Target, a HybE family [NiFe] hydrogenase assembly chaperone from Marinobacterium: MTEQDSAAEILQVYREATARMAGLPMYNPALEPAMFGWQQLDGAQVGILILPWCLNLVWRPDESGLMPPKGESCVLSLASGEYEGIVAYNESVGHYGSASLLSDTRGLQSQADAQSLAAEIAALIFTAPQPSTDKDSAAPDAAAQAENPRRRELFRRMLGASQGK

Starting binder, a nanobody: QVQLQESGGGLVQAGGSLRLSCAASGSVSGIIQMGWYRQAPGKQRELVAVIVNTTPIYADSVKGRFTISRDNAKNTVYLQMDSLRPEDTAVYYCNAVPEDDGYNVYWGQGTQVTVSS

Numbering is sequential along each chain, so these are not standard antibody numbers. All structures are computed, and each effect comes from a model's rating of the interface, with nothing measured.

The binder's CDR3 starts against the target's helical Tyr14, Arg20 and Met21, with Trp53, Lys70 and Ile86 also in reach. CDR2 and the framework cover the target's Leu24 to Met26 loop, and CDR1 meets target Gly71. Each round's changes are made in the binder and compared with the best design so far, which I'll call the reference.

Round 1 introduces V97Y, D100W and G102W, and predicted affinity falls sharply. In the reference, these positions meet the target's Met21, Lys70 and Arg20, respectively. Three large rings may overcrowd CDR3, but the model cannot place the variant reliably, so that is a guess.

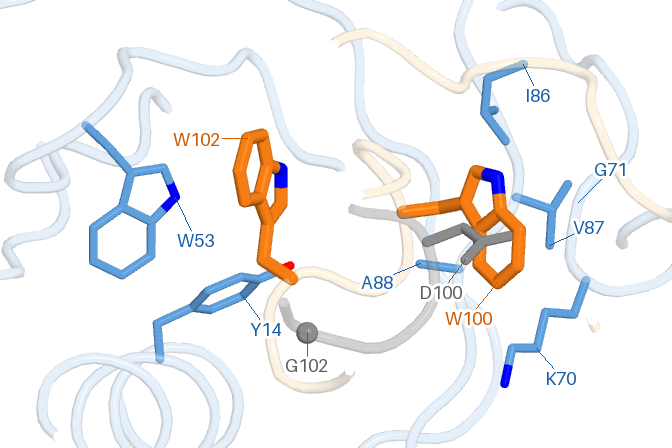
D100W and G102W near target Tyr14, Trp53 and Lys70, with old side chains gray, new ones orange and target residues blue. In every panel, a dashed line is a polar contact in that particular model; the text counts only contacts that most of the models share.

Round 2 tries S29D and D101Y, for which computed binding is much weaker. Binder Ser29 had hydrogen-bonded to the backbone of target Gly71, and binder Asp101 had a salt bridge to target Lys70. No trustworthy pose emerges, but aspartate cannot normally donate serine's hydrogen bond, and tyrosine lacks the charge.

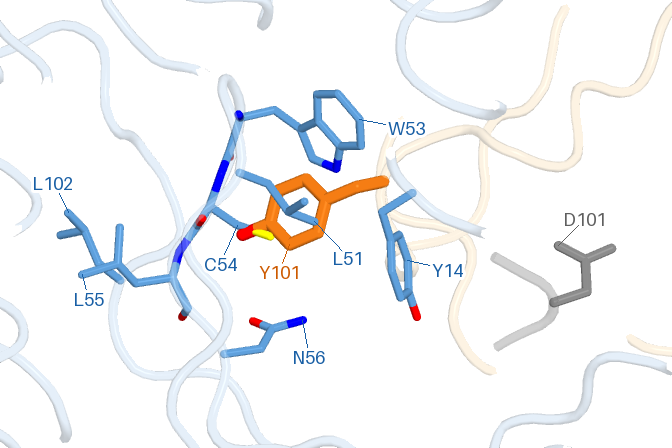
D101Y, overlaid on the earlier pose, with target Tyr14, Trp53 and Asn56.

Round 3 brings I32Y, D100T and Y103F, and the modelled binder appears to outbind the reference by a wide margin. Binder Ile32 only grazed target Trp53, whereas Tyr32 packs against it and Met21 and hydrogen-bonds to the Trp53 backbone. Binder Thr100 keeps contact with target Lys70 and adds Ile86, though the backbone bond to Tyr89 goes. Binder Phe103 gives up the hydrogen bond to target Asn56 and sits among Tyr14, Met21 and Trp53. Better nonpolar packing is a plausible explanation, with no way to apportion the credit. All three changes carry forward.

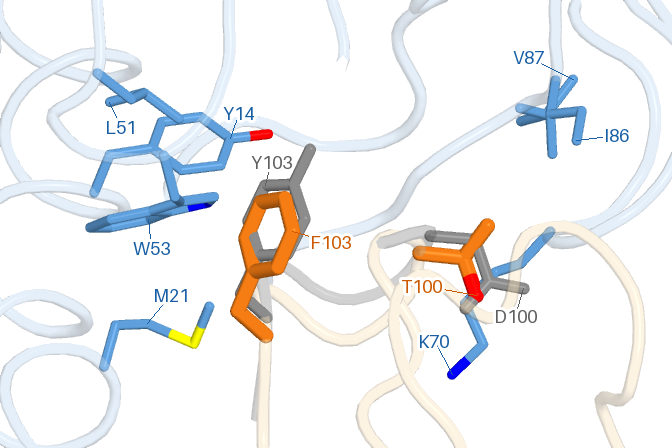
Y103F and D100T with target Tyr14, Met21, Trp53 and Ile86.

Round 4's S29L, T100Y and F103V are predicted to be strongly unfavorable for binding. The placement is uncertain, though valine probably cannot fill the space of binder Phe103, and leucine cannot make Ser29's side-chain hydrogen bond.

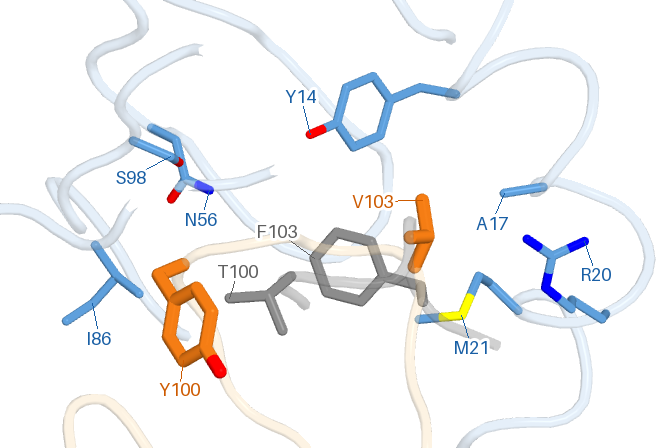
F103V and T100Y with target Tyr14, Arg20 and Ile86.

Round 5 makes S27D, V97L and E99Q, and per the model, binding moves far below the reference. Binder Leu97 keeps target Met21 and adds Leu24, while Asp27 and Gln99 only brush the target. Binder Tyr32 loses Met21 but gains a hydrogen bond to the backbone of target Ser103. These trades don't explain so large a drop.

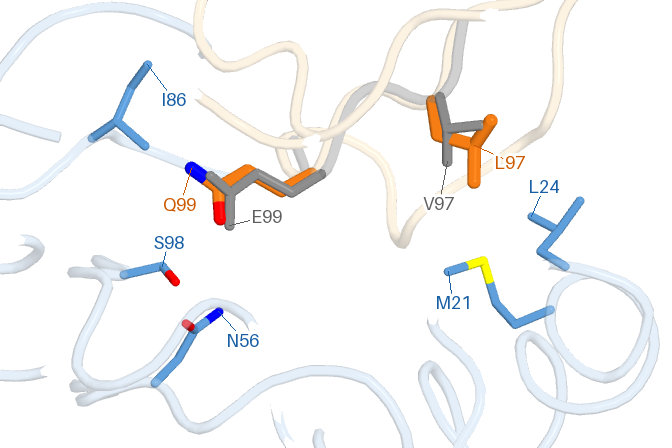
E99Q and V97L with target Met21, Leu24 and Asn56.

In round 6's variant, S27D with F103I, the predicted bond with the target is much weaker than in the reference, and no dependable pose is found. Binder Ser27 was peripheral, so I'd suspect the loss of Phe103's flat ring, although S27D also featured in the previous drop.

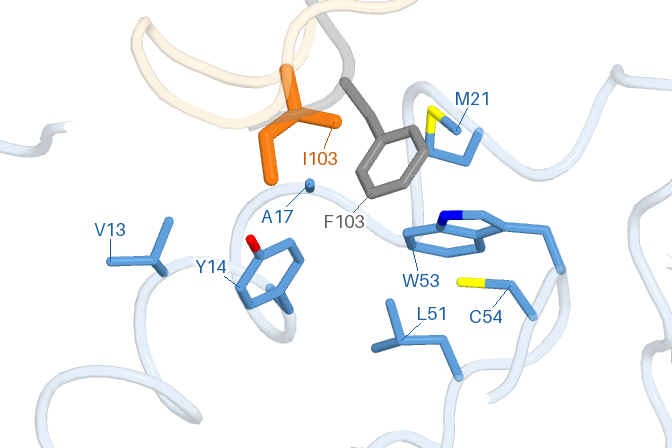
F103I with target Tyr14, Met21 and Trp53.

With E99S, T100E and F103Y in round 7, predicted affinity drops steeply. The binder shifts: Tyr103 merely grazes target Arg20, Ser99 has no steady contact, and Glu100 trades target Lys70 and Ile86 for a backbone hydrogen bond to Trp53. CDR1 also loses its bonds to target Gly71 and Trp53. Tyr103 was well seated in the starting design, so its hydroxyl alone is an unlikely explanation for the shift.

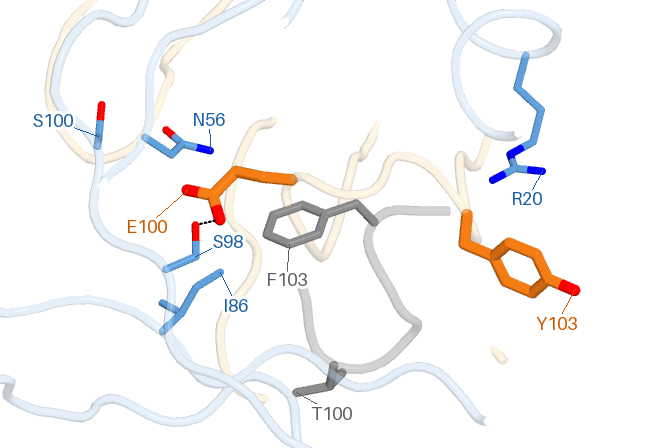
T100E and F103Y, with the old binder overlaid on the new pose, near target Arg20, Asn56 and Ile86.

For round 8's E99S, T100S and F103Y, the calculation gives far weaker binding. Serine lacks binder Thr100's methyl group, which may help it pack against target Ile86. However, the pose is unresolved, and the other two changes are shared with round 7.

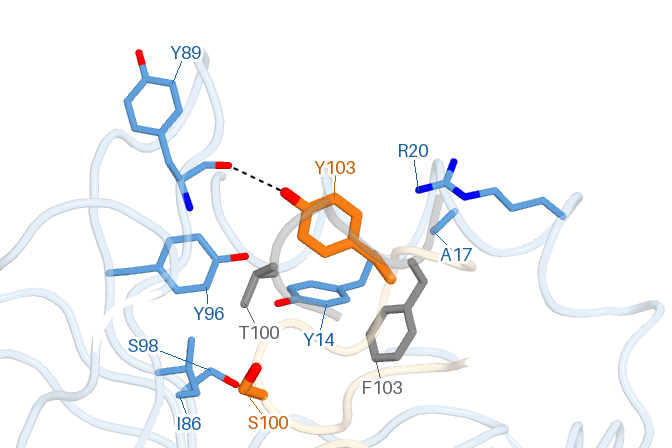
F103Y and T100S with target Tyr14, Arg20 and Ile86.

With S27G, V52F and G102R in place for round 9, the binder is predicted to underperform the reference badly. Binder Gly27 has no steady contact, and Phe52 keeps target Met26 while adding Asp104 and Arg106. Binder Arg102 reaches target Trp53, Cys54 and Asn56, but loses glycine's backbone bond to Arg20. Binder Tyr32 also leaves target Met21. The new contacts may be poor compensation for that loosened hold on the helix.

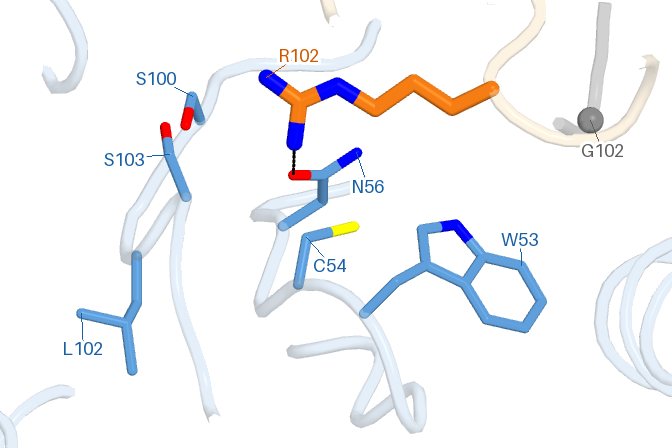
G102R, with the old binder overlaid on the new pose, near target Trp53, Cys54 and Asn56.

Round 10's I57S, T100F and F103E come out as highly unfavorable for computed binding, with no credible pose. Serine removes the nonpolar bulk that binder Ile57 laid on target Pro25 and Met26. Glutamate would put a charge among Phe103's hydrophobic neighbors, which is usually costly.

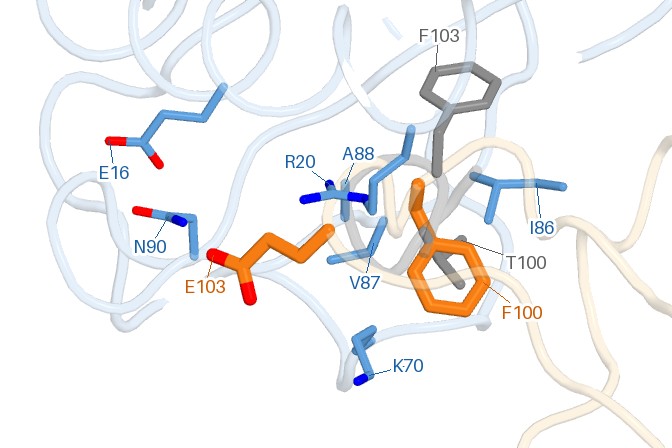
F103E and T100F, overlaid on the earlier pose, with target Arg20, Lys70 and Ile86.

After S29T, T55Y and F103D in round 11, modelled binding moves sharply downward. Binder Thr55 had no steady contact to lose, and threonine at 29 retains a hydroxyl. That makes a small, charged residue replacing Phe103 the likeliest problem, though the structure is too uncertain to confirm it.

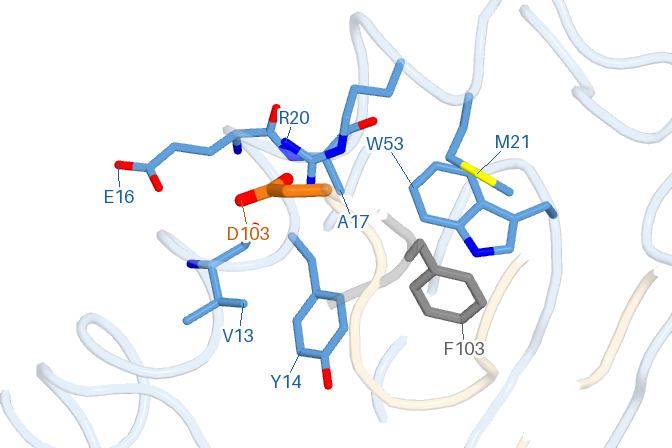
F103D, overlaid on the earlier pose, with target Tyr14, Arg20 and Met21.

In round 12's S29V, Y32S and F103L variant, the association is expected to be much weaker than in the reference. Both binder rings that packed against target Met21 and Trp53 are gone, which may be why the model cannot settle on a pose.

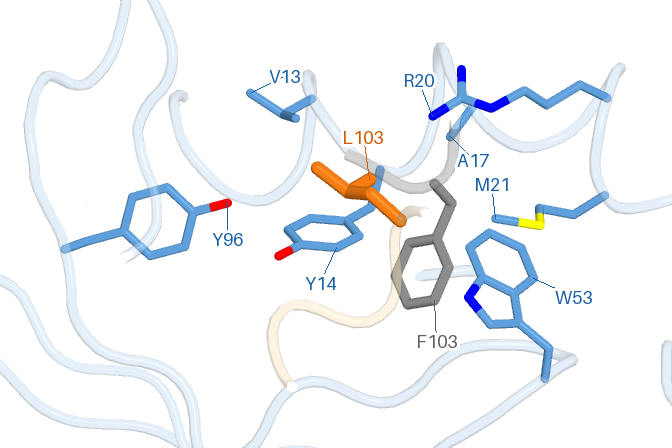
F103L with target Tyr14, Met21 and Trp53.

Round 13 introduces I57F and D101W, and predicted affinity plunges. Binder Asp101 only brushes target Lys70 in this reference, so a broken salt bridge is not the obvious cause. Either new ring could fit poorly, but there is no reliable structure to check.

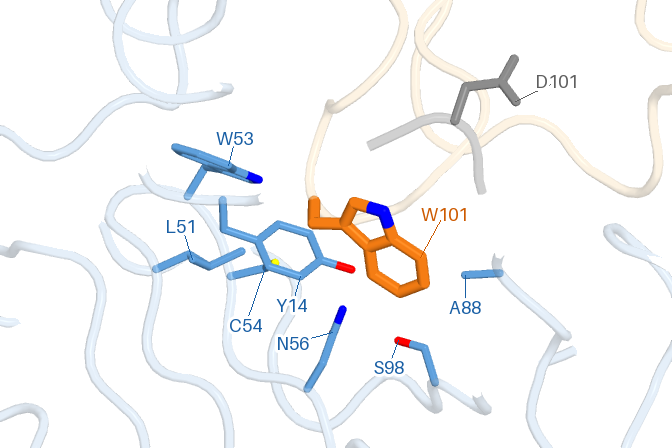
D101W, overlaid on the earlier pose, with target Tyr14, Trp53 and Asn56.

Round 14 pairs P98L with G102P, and computed binding is tighter. Binder position 98 has no steady target contact before or after. Binder Pro102 keeps the backbone bond to target Arg20 and adds packing against Val13 and Tyr14. Its compact ring may suit this helix surface and stiffen the loop, although Leu98 could also affect loop shape. The gain comes despite lost hydrogen bonds from binder Tyr32 to target Trp53 and from binder Asn53 to target Ser103. This becomes the reference.

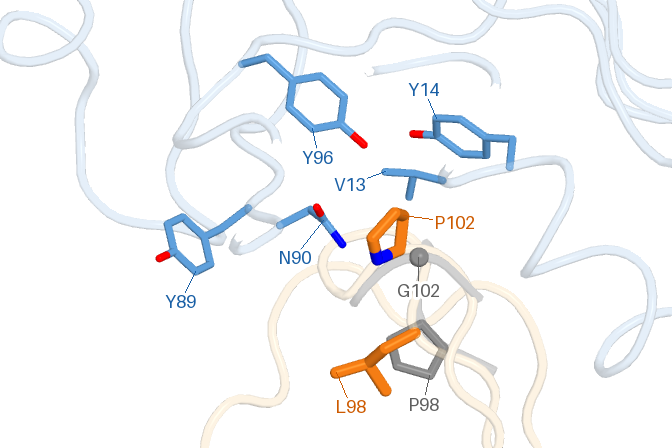
G102P and P98L with target Val13, Tyr14 and Tyr89.

With Q33D, T100N and D101N, round 15's binder appears in the model to fall far short of the reference. In that reference, binder Asp101 again forms a salt bridge with target Lys70, and Thr100 pairs backbones with Tyr89. Asparagine removes the charge at 101 and the methyl at 100. Either could matter, but the variant's placement is unclear.

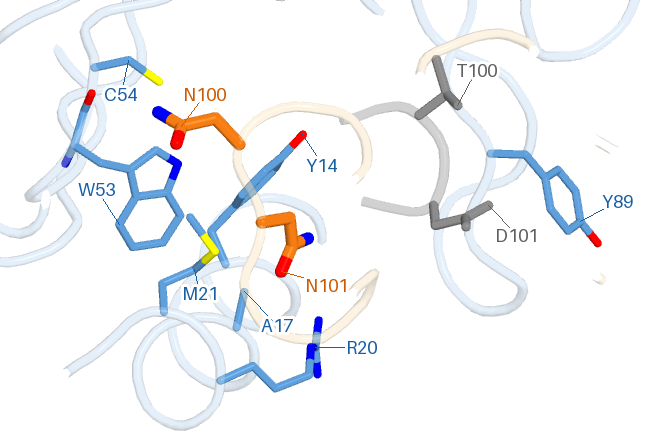
T100N and D101N, overlaid on the earlier pose, with target Tyr14, Trp53 and Tyr89.

Round 16's Y32F, V97F and T100V are predicted to be very unfavorable for binding. Two hydroxyls disappear, and a ring replaces binder Val97 beside target Met21. Crowding or lost polarity could be responsible, and without a firm pose I can't separate them.

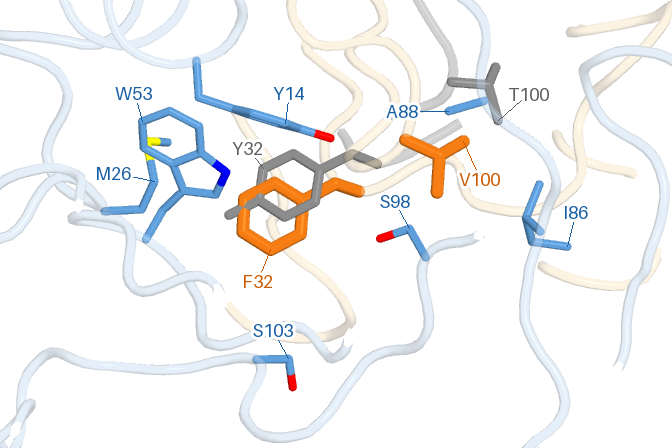
T100V and Y32F with target Met26, Trp53 and Ile86.

Round 17 makes G30K, D101G and F103W, and by the model's estimate, binding moves far downward. Binder Lys30 packs against target Ile86, and Trp103 keeps phenylalanine's contacts while adding Cys54. But the pose shifts, Gly101 cannot form the salt bridge, and binder Thr100 loses target Lys70 and Tyr89. The loosening of that stretch probably outweighs the added packing.

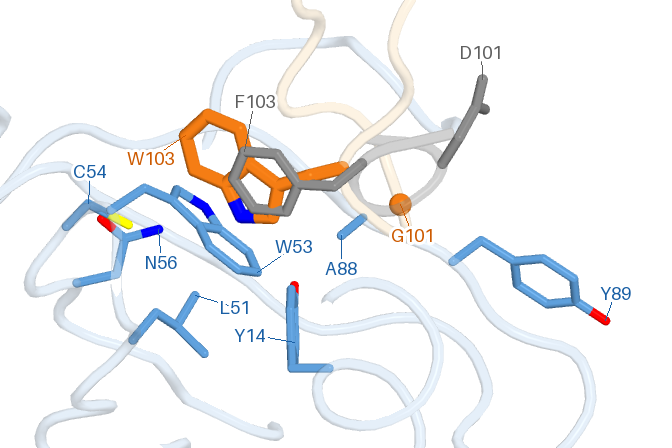
F103W and D101G with target Tyr14, Trp53 and Cys54.

In round 18's Q33T, V52I and N104A variant, the predicted bond with the target is stronger than in the reference. Binder Gln33 only skimmed target Leu24 and Pro25, whereas Thr33 packs against Met26. Binder Ile52 keeps Met26 and extends to target Ser103 and Asp104. Binder Ala104 gives up a hydrogen bond to target Arg20, while Tyr32 now bonds to the backbones of target Trp53 and Ser103. A snugger fit around Met26 may explain the gain, and all three changes are kept.

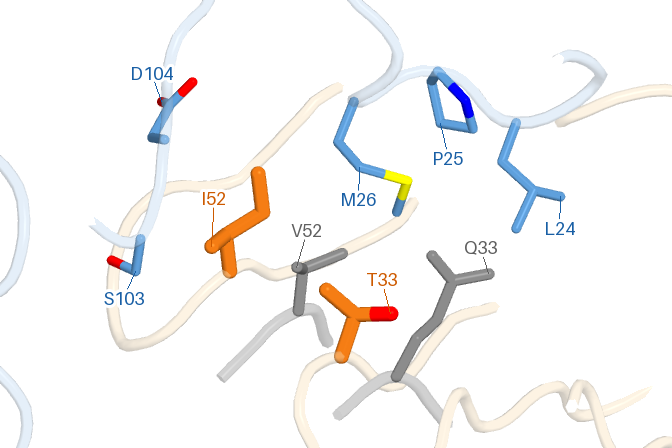
V52I and Q33T with target Pro25, Met26, Ser103 and Asp104.

The best design overall combines rounds 3, 14 and 18. It has a confidently modelled interface and is predicted to bind far better than the start.

Its sequence: QVQLQESGGGLVQAGGSLRLSCAASGSVSGIYTMGWYRQAPGKQRELVAVIINTTPIYADSVKGRFTISRDNAKNTVYLQMDSLRPEDTAVYYCNAVLETDPFAVYWGQGTQVTVSS

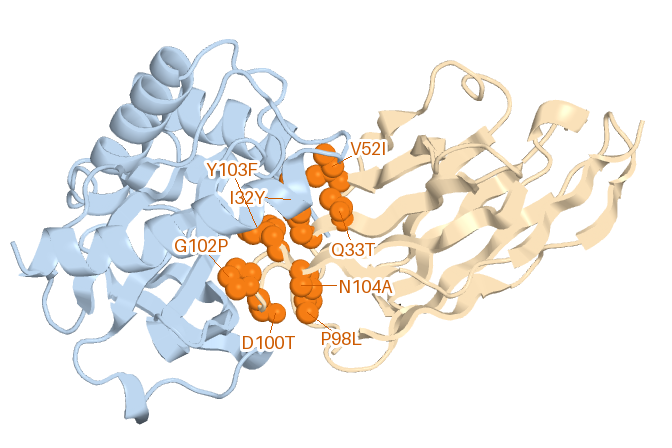
The final complex, with the target pale blue, the binder pale orange and side chains that differ from the start as orange spheres.

So what does this target want? No change was tried alone, so these preferences are inferred. The predictions favor two aromatics around target Met21 and Trp53: binder Phe103, which also meets Tyr14, and binder Tyr32, which can hydrogen-bond to the target backbone. In CDR3, they favor compact Val97 on target Met21, Thr100 by Ile86 and Tyr89, negatively charged Asp101 facing Lys70, and Pro102 against Val13 and Tyr14, with the backbone bonds to Arg20 intact. Target Pro25 and Met26 suit modest aliphatic or branched side chains, as in binder Thr33, Leu47, Val50, Ile52 and Ile57. Small Ser29 stays against target Gly71.

The predictions argue against charged or aliphatic residues at binder position 103, against large side chains at 97 and 100 to 102, and against adding contacts at the expense of the hold on target Arg20 or Lys70.